A nanobody on a mixed polar and nonpolar face of a tryptophan decarboxylase 2-like protein

The surface considered here belongs to a tryptophan decarboxylase 2-like protein from Branchiostoma floridae, possibly represented by only one of its domains. The binder, a nanobody, covers a patch built from helices and the loops beside them. Nonpolar side chains, including a tryptophan and a pair of adjacent prolines, lie close to acidic and basic ones, so greasy contact and charge pairing are both available. Everything said below about structure and binding is inferred by computation; none of it has been observed in an experiment.

Target sequence: MWLPLKMFGVGVFREALKEKLLLARYFHGKLKETGQFELPLEPELSVVLFRATAPPGVNINNFNQQLLDGLNSDGKIFMTPAVLSDQFYLRVCVLCFKAHIDHIDLCFSLIQDKRLYLWESLRSDA
Starting binder sequence: QVQLVESGGGSVQAGGSLRLSCAASGSTSNIIILGWFRQAPGKEREGVAALNVRKGTLYYANSVKGRFTVSLDNAKNTVYLQMNSLKPEDTALYYCAAEAPIKATGRHRLYPMYWGQGTQVTVSA

Predicted complex (target, then binder):
């Protein structure tokens, strides 16, 4: 790779990575500001881990499994599980999106809507 | 915005009772969920009891069913937690929580959950 292409390619590559890291921090911040999620780690590698607060009497791991499955089956976004110390988290990798701030905001909106739907769909025992 | 102030915490012996209160103020007309969570030292926060205001659905942790009762006084915008037959395992910082949607600009909705500062409950053997 000759010097002019390498110089321009390196700069564009660095700015693209910086953008993705900033988007991960943006997404993490939006989740944190709602007060609805537990976030065990600060984003360092374009990855955001979180889990939703579950209703009383609902197992939080099962609740977040249903949240993950519901979001993935809707087919608009894709997330993977992560288990830390027997705690189930949802994992979002910003590098795996064609990530733009609009896509991050859509992801955030879908997560909140599904979480509220699950809260409202659960029944208490009689 | 919603502001939550808990009260009624304290120390009791096992088998005793306490009643926690949480006064909600601010933009309270759209509250969907009101409830109580607790966190013991070195433990994760867990849900204790909650009420879906619009549907009337009640939620209780299995560990508190039959001992704790959540209720709402709409006139005072106050949610209560009546805690009977208290056990040392109930020792925790108890938080009031409320979820109320707000309209966001554009195409996104926000569903903030507001938290109080907590009131300590200590149950001695």
């Amino acid at each position: 790779m000759w010097l002019p292409l390498k110089m321009f390619g390196v700069g564009v590559f660095r700015e693209a990575l910086k953008e993705k890291l900033l988007l991960a921090r943006y997404f993490h911040g939006k989740l944190k500001e709602t007060g609805q999620f537990e976030l065990p780690l600060e984003p360092e590698l374009s990855v955001v881990l979180f889990r939703a607060t579950a209703p009383p009497g609902v197992n939080i791991n099962n609740f977040n499994q249903q949240l993950l499955d519901g979001l993935n089956s809707d087919g608009k976004i894709f997330m993977t599980p992560a288990v830390l110390s027997d705690q189930f988290y949802l994992r979002v990798c910003v590098l795996c999106f064609k990530a733009h701030i609009d896509h991050i905001d859509l992801c955030f909106s879908l997560i909140q809507d599904k979480r509220l739907y699950l809260w409202e769909s659960l029944r208490s025992d009689a | 915005q919603v502001q939550l102030v808990e009260s009624g915490g304290g120390s009791v012996q096992a088998g005793g009772s306490l009643r926690l209160s949480c006064a909600a103020s601010g933009s309270t007309s759209n509250i969907i969920i009101l409830g109580w969570f607790r966190q013991a030292p070195g433990k994760e926060r867990e849900g204790v009891a909650a009420l879906n205001v619009r549907k009337g659905t009640l939620y209780y942790a299995n560990s508190v069913k039959g001992r704790f009762t959540v209720s709402l006084d709409n006139a005072k915008n106050t949610v209560y937690l009546q805690m009977n037959s208290l056990k040392p395992e109930d020792t925790a910082l108890y938080y009031c929580a409320a979820e109320a949607p707000i309209k966001a600009t554009g195409r996104h909705r926000l569903y903030p959950m507001y938290w109080g500062q907590g009131t300590q409950v200590t149950v001695s053997a």

Residues are numbered sequentially along each chain. In the starting model, the binder's first loop (CDR1) places Ile32 on target Leu116 and Ile33 on target Trp119. The second loop (CDR2) sets Ala50 and Tyr59 against the target's prolines, Pro55 and Pro56. The long third loop (CDR3) contributes Glu99, which forms a salt bridge with target Arg115, and Leu110, which rests on target Phe108. Each trial is compared with the parent, the best design so far, and a replacement is carried forward only if it is predicted to improve on that parent.

Trial 1 combines A50R and Y59F, both in CDR2. In the parent, Ala50 touches target Pro56, while Tyr59 lies against Pro55 and Pro56 and hydrogen-bonds to the backbone of Trp119. Relative to the parent, the pair seems to disfavor complex formation strongly, so neither replacement is kept. The model gives no dependable placement for either new side chain. The bulk and charge of arginine in place of a small alanine may be at fault, but the pair alone cannot separate the two effects.

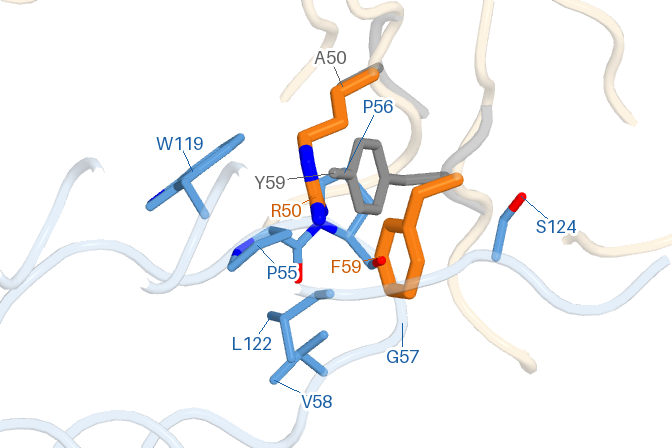
A50R and Y59F laid onto the earlier design's pose, with old side chains in gray, new ones in orange and target residues, including Pro55, Pro56 and Trp119, in blue. In every panel, a dashed line is a polar contact in that particular model; the discussion ignores those that don't recur across predictions.

Trial 2 makes Y59F alone, at the same tyrosine beside the two prolines and the Trp119 backbone. In this comparison, Y59F is predicted to render the binder stickier toward the target, and it becomes part of the new parent. Phe59 gives up the hydrogen bond but touches Pro55, Pro56, Val58 and Leu122 of the target. A ring without a hydroxyl plausibly suits these nonpolar neighbors better. The gain comes despite the loss of contacts elsewhere, among them the salt bridge between binder Glu44 and target Arg51. It also makes A50R the likelier source of the trouble in the first trial.

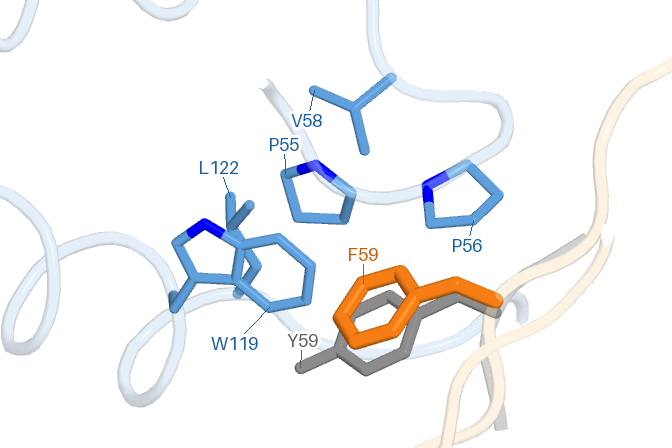
Y59F beside target residues Pro55, Pro56, Val58, Trp119 and Leu122.

Trial 3 makes E99D in CDR3, where Glu99 pairs with target Arg115. The E99D mutation is predicted to compromise affinity for the target severely, and the parent stands. Yet Asp99 keeps the salt bridge in the model, and binder Glu44 even regains its own with Arg51. The contacts therefore do not explain the result. Aspartate is shorter than glutamate, but whether that is the cause remains open.

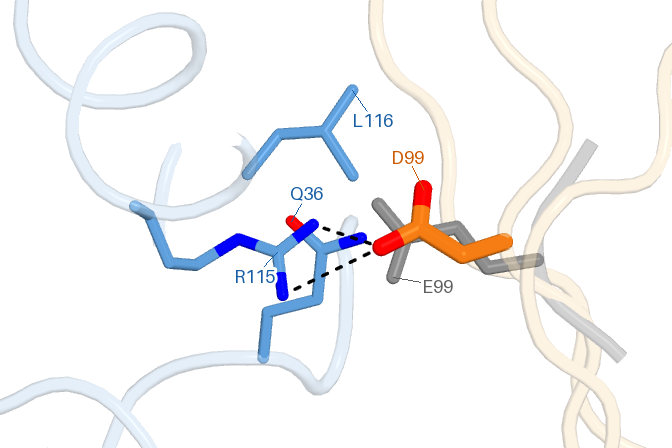
E99D near target residues Gln36, Arg115 and Leu116.

Trial 4 returns to position 50 with A50Y. Ala50 now touches both Pro56 and Trp119 of the target. It would seem that A50Y leaves affinity for the target much lower, and alanine is retained. The tyrosine has no reliable modelled position. As with arginine, a likely reason is size: the space that holds alanine may not admit a large side chain.

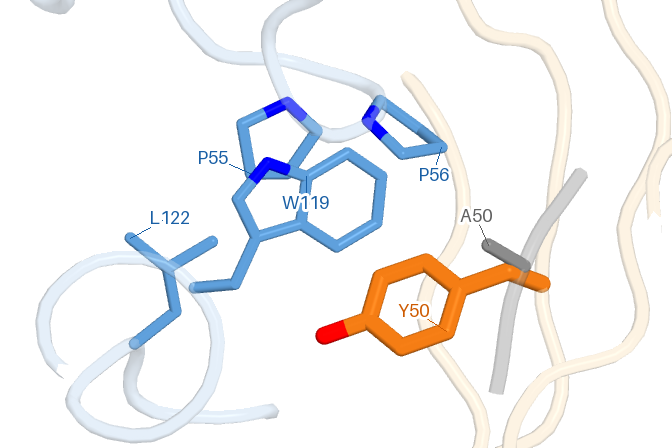
A50Y and target residues Pro55, Pro56, Trp119 and Leu122.

Trial 5 makes N52K in CDR2. Asn52 sits near target Trp119 and Glu120 but has only marginal contact with them. The binder with N52K is predicted to underperform the parent by a wide margin, so the replacement is dropped. Lys52 cannot be placed with confidence. Its positive charge near an acidic glutamate might have been expected to help, so charge alone does not account for this outcome.

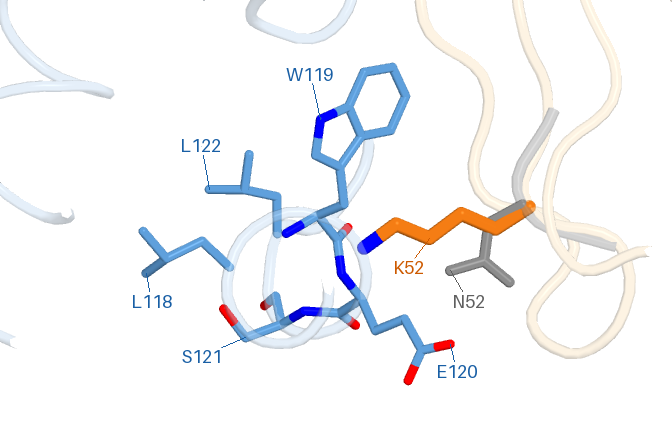
N52K laid onto the earlier design's pose, near target residues Leu118, Trp119, Glu120, Ser121 and Leu122.

Trial 6 makes I33V in CDR1, where Ile33 lies against target Trp119. With I33V applied, binding to the target is presumably reduced, and isoleucine stays in the parent. Val33 still meets Trp119. Being slightly smaller, it probably covers less of the tryptophan's nonpolar surface.

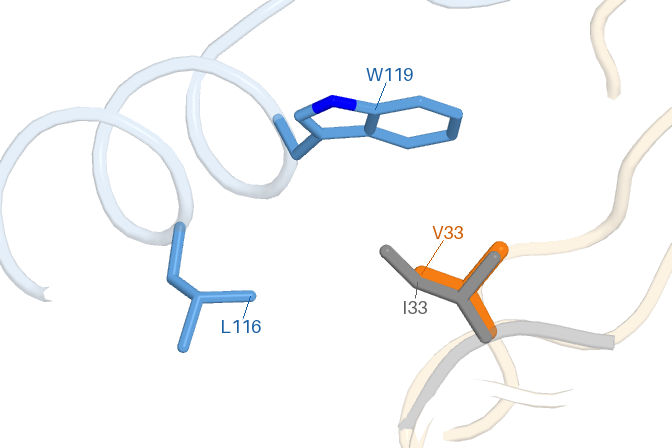
I33V facing target residues Leu116 and Trp119.

Trial 7 combines L58M and F59L in CDR2. Leu58 only grazes target Ser124, whereas Phe59 touches Pro55, Pro56, Val58 and Leu122. Relative to the parent, the pair seems to favor complex formation strongly, and both replacements are carried forward. Leu59 keeps contact with Pro56 and Leu122, and the backbone of Met58 now hydrogen-bonds to Ser124. Binder Glu44 also recovers its salt bridge with Arg51 and its hydrogen bond to Gln87. A flexible nonpolar side chain at 59 may fit well here, but the benefit belongs to the pair and cannot be assigned to either member.

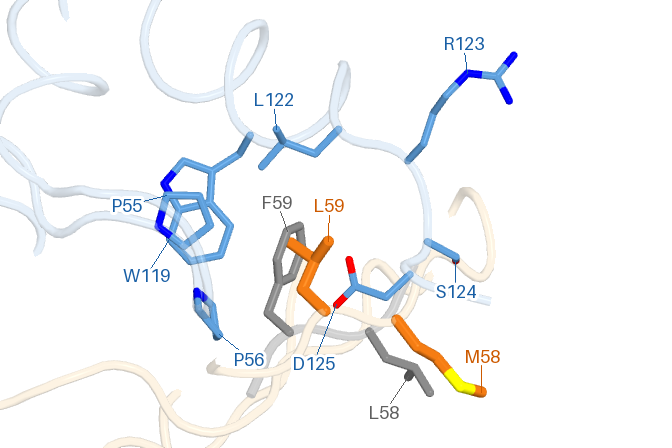
L58M and F59L beside target residues Pro55, Pro56, Trp119, Leu122, Arg123, Ser124 and Asp125.

Trial 8 combines R54K and T57A, again in CDR2. Arg54 forms a salt bridge with target Glu120, and Thr57 touches Arg123 and Ser124. In this comparison, the pair is predicted to render the binder less sticky toward the target, and the parent is unchanged. Lys54 makes no lasting contact, despite keeping the positive charge, and Ala57 touches only Ser124. Contact shrinks at both positions, which may contribute, but the pair does not show which change matters.

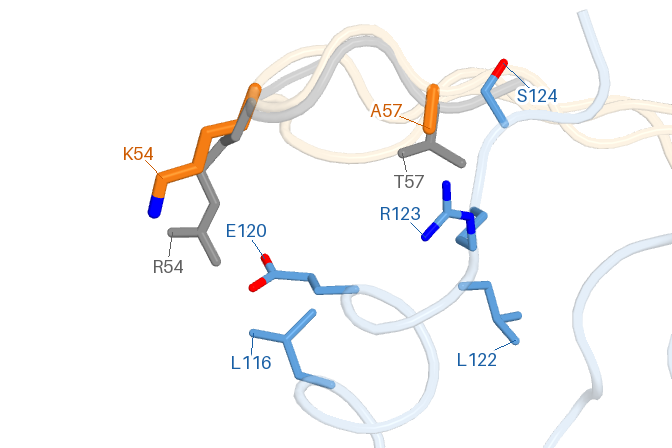
R54K and T57A near target residues Leu116, Glu120, Leu122, Arg123 and Ser124.

Trial 9 makes L59Y, restoring the starting residue at 59 beside the newer Met58. Leu59 rests on target Pro56 and Leu122. The L59Y mutation is predicted to compromise affinity for the target severely, and leucine is kept. No trustworthy position emerges for the tyrosine. Its larger, more polar side chain is probably a poorer match for this nonpolar spot, in keeping with the earlier gain from Y59F.

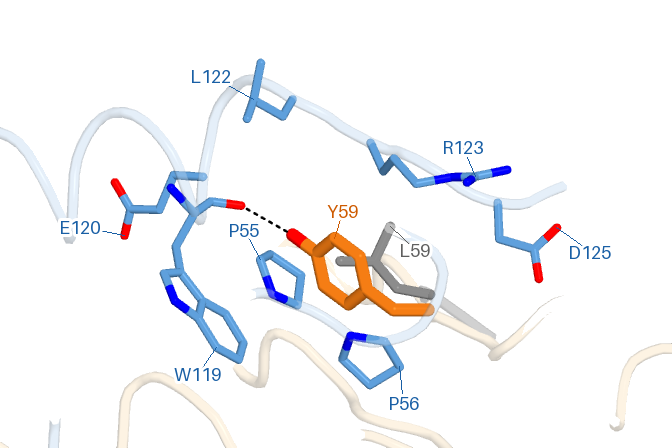
L59Y and target residues Pro55, Pro56, Trp119, Glu120, Leu122, Arg123 and Asp125.

Trial 10 makes P112K near the end of CDR3. Pro112 comes close to target Thr34 and Gln36 without much contact. It would seem that P112K leaves affinity for the target higher, and Lys112 joins the parent. The lysine lies against Thr34, probably because its longer chain reaches further than proline's compact ring. Nearby, binder Glu99 gains a hydrogen bond to Gln36 and His108 gains one to Asp113, although Tyr111 loses its packing on Gln112.

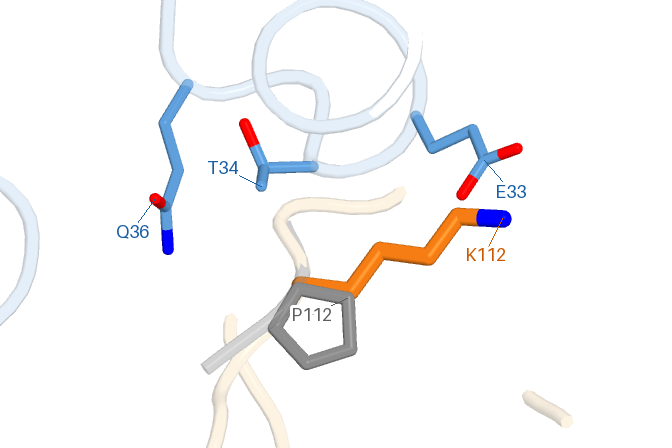
P112K near target residues Glu33, Thr34 and Gln36.

Trial 11 makes E99Y. In the current parent, Glu99 both hydrogen-bonds to target Gln36 and pairs with Arg115. The binder with E99Y is predicted to underperform the parent, so glutamate remains. Tyr99 keeps a hydrogen bond to Gln36 and adds contact with Leu116, but the salt bridge is gone. Losing the negative charge opposite Arg115 is a plausible cause.

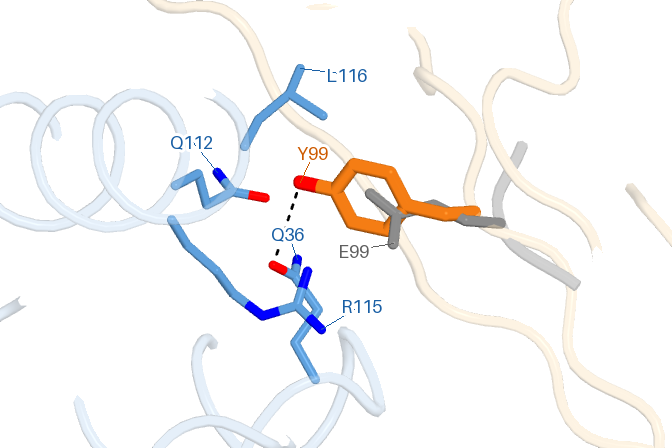
E99Y near target residues Gln36, Gln112, Arg115 and Leu116.

Trial 12 makes T57A alone, where Thr57 touches target Arg123 and Ser124. With T57A applied, binding to the target is presumably maintained, and the parent keeps its threonine. Ala57 still meets Arg123 but no longer Ser124. A small side chain seems sufficient here, which suggests that T57A by itself does not explain the earlier loss with R54K.

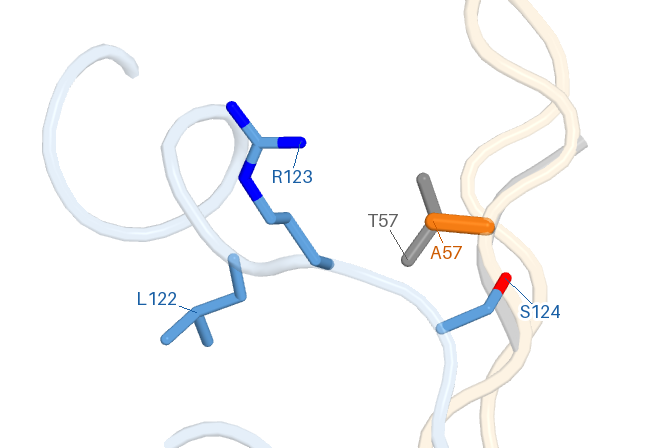
T57A beside target residues Leu122, Arg123 and Ser124.

Trial 13 makes R54G, removing the side chain that pairs with target Glu120. Relative to the parent, R54G seems to leave complex formation with the target unaffected, and Arg54 stays in place. Gly54 makes no lasting contact, so the salt bridge appears to add little overall. Why R54K together with T57A fares worse than either R54G or T57A alone is not settled by the contacts.

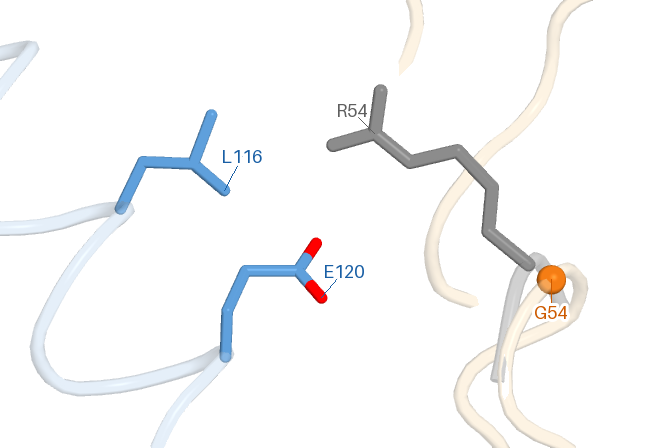
R54G near target residues Leu116 and Glu120.

Trial 14 makes A50D, at the alanine resting on target Pro56. In this comparison, A50D is predicted to render the binder less sticky toward the target, and alanine is again retained. Asp50 still touches Pro56 and gains a salt bridge with Arg123. Meanwhile, Lys55 loses its hydrogen bond to the backbone of Glu120, and the backbone of Met58 loses its bond to Ser124. The new charge pair probably does not repay the disturbance around it.

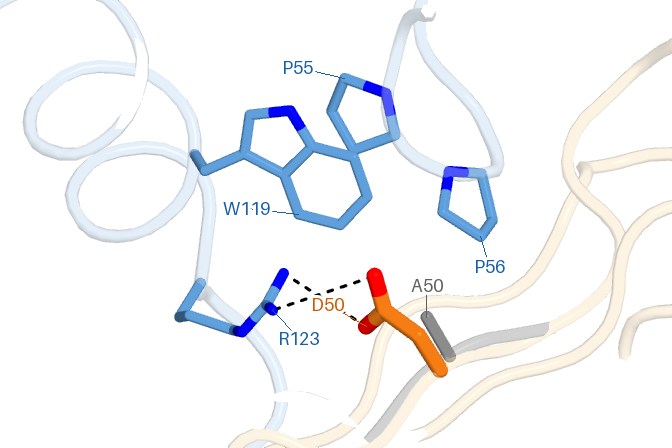
A50D near target residues Pro55, Pro56, Trp119 and Arg123.

Trial 15 combines P101L and H108Y in CDR3. Pro101 has no lasting target contact, while His108 hydrogen-bonds to Asp113. The P101L and H108Y pair is predicted to spare affinity for the target, and the parent is unchanged. Leu101 also stays clear of the target, and Tyr108 exchanges the hydrogen bond for contact with Ser109. One modest contact may simply stand in for another.

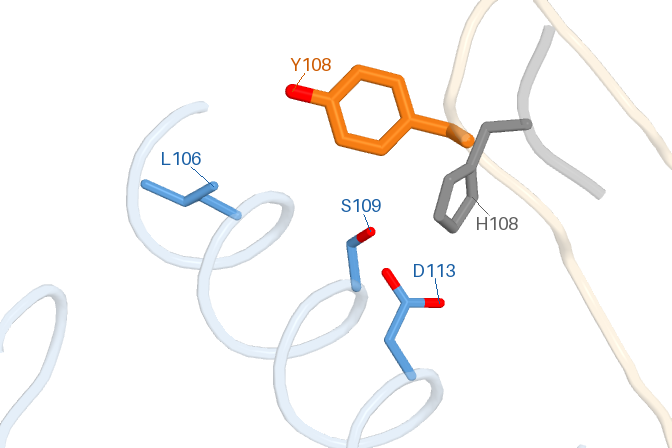
H108Y near target residues Leu106, Ser109 and Asp113.

Trial 16 combines N52K and L110Y. Asn52 has slight contact with target Glu120, and Leu110 rests on Phe108. It would seem that the pair leaves affinity for the target where it was, so neither replacement is adopted. The Lys52 side chain hydrogen-bonds to the backbone of Trp119, Glu120 and Leu122, while Tyr110 touches Phe108 and Gln112. Ile32 and Phe37 of the binder lose contacts, which may offset these gains. The contrast with N52K alone is unresolved, because both the parent and the accompanying replacement differ.

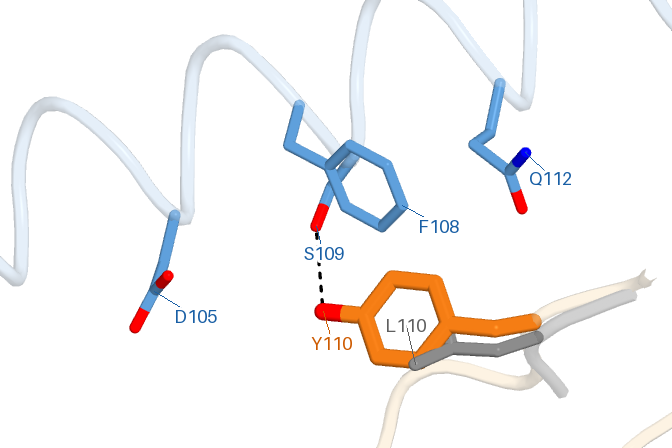
L110Y near target residues Asp105, Phe108, Ser109 and Gln112.

Trial 17 combines I33H and H108R. Ile33 lies on target Trp119, and His108 bonds to Asp113. The binder with both replacements is predicted to match the parent, which stays as it is. His33 remains on Trp119 and gains a hydrogen bond to Glu120, and Arg108 touches Ser109. The added polar contact may compensate for packing that Ile32 and Phe37 lose, though the pair leaves each contribution uncertain.

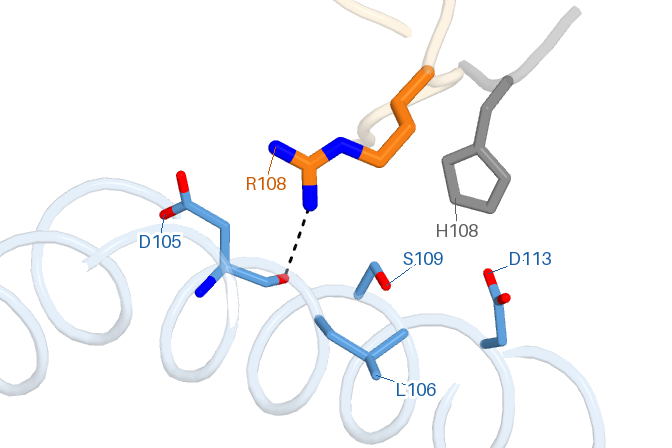
H108R near target residues Asp105, Leu106, Ser109 and Asp113.

Trial 18 makes M113K at the end of CDR3. Met113 touches target Gly35 and Trp119, and its backbone bonds to that of Thr34. With M113K applied, binding to the target is presumably reduced by a large amount, and methionine is kept. The backbone bond survives, but Lys113 loses Trp119 and brings a positive charge close to Arg115. Repulsion between like charges, together with the lost nonpolar contact, is a likely reason.

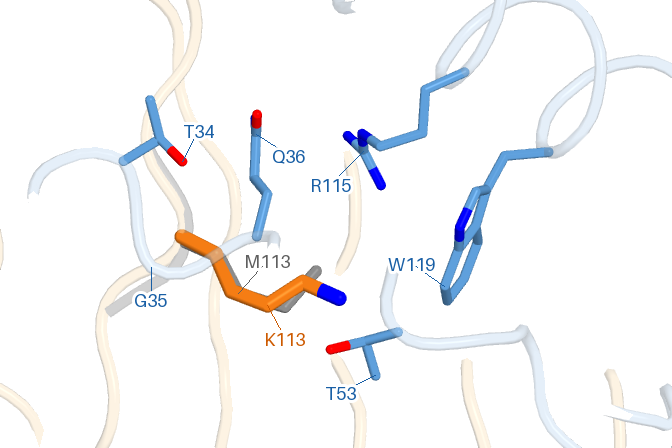
M113K near target residues Thr34, Gly35, Gln36, Thr53, Arg115 and Trp119.

The best design overall is therefore the parent established with P112K. It differs from the starting binder by L58M, Y59L and P112K, and is predicted to bind far better than that starting point.

Final binder sequence: QVQLVESGGGSVQAGGSLRLSCAASGSTSNIIILGWFRQAPGKEREGVAALNVRKGTMLYANSVKGRFTVSLDNAKNTVYLQMNSLKPEDTALYYCAAEAPIKATGRHRLYKMYWGQGTQVTVSA

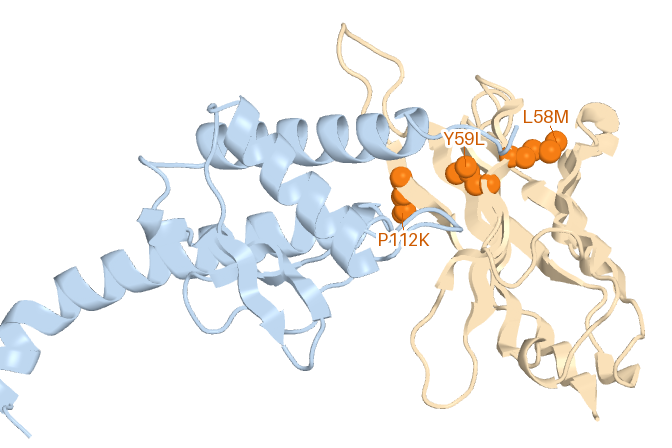
The whole final complex, with the target in pale blue, the binder in pale orange and the side chains that differ from the start as orange spheres.

Taken together, the predictions favor a binder that matches the nonpolar and charged parts of this surface separately. Position 59 faces Pro56 and Leu122 and wants a nonpolar side chain: phenylalanine improves on tyrosine, and leucine does better still when it arrives with Met58. Position 50 wants to stay small and uncharged, since arginine, tyrosine and aspartate all accompany losses there. At 33, isoleucine covers Trp119 better than valine; histidine is tolerated only in a pair, so its own effect is unknown. Position 113 favors a nonpolar side chain such as methionine and disfavors a positive charge near Arg115.

Opposite that same arginine, position 99 favors glutamate specifically, as neither the shorter aspartate nor the uncharged tyrosine replaces it. Position 112 benefits from a long lysine that reaches Thr34. Positions 54 and 57 tolerate trimming one at a time, but R54K with T57A is unfavorable. Positions 108 and 110 appear permissive, although their replacements are seen only in pairs, and lysine at 52 remains ambiguous. The predictions thus advise against bulk at 50, a tyrosine hydroxyl at 59 and positive charge at 113, and they show that an added hydrogen bond or salt bridge does not guarantee a better binder.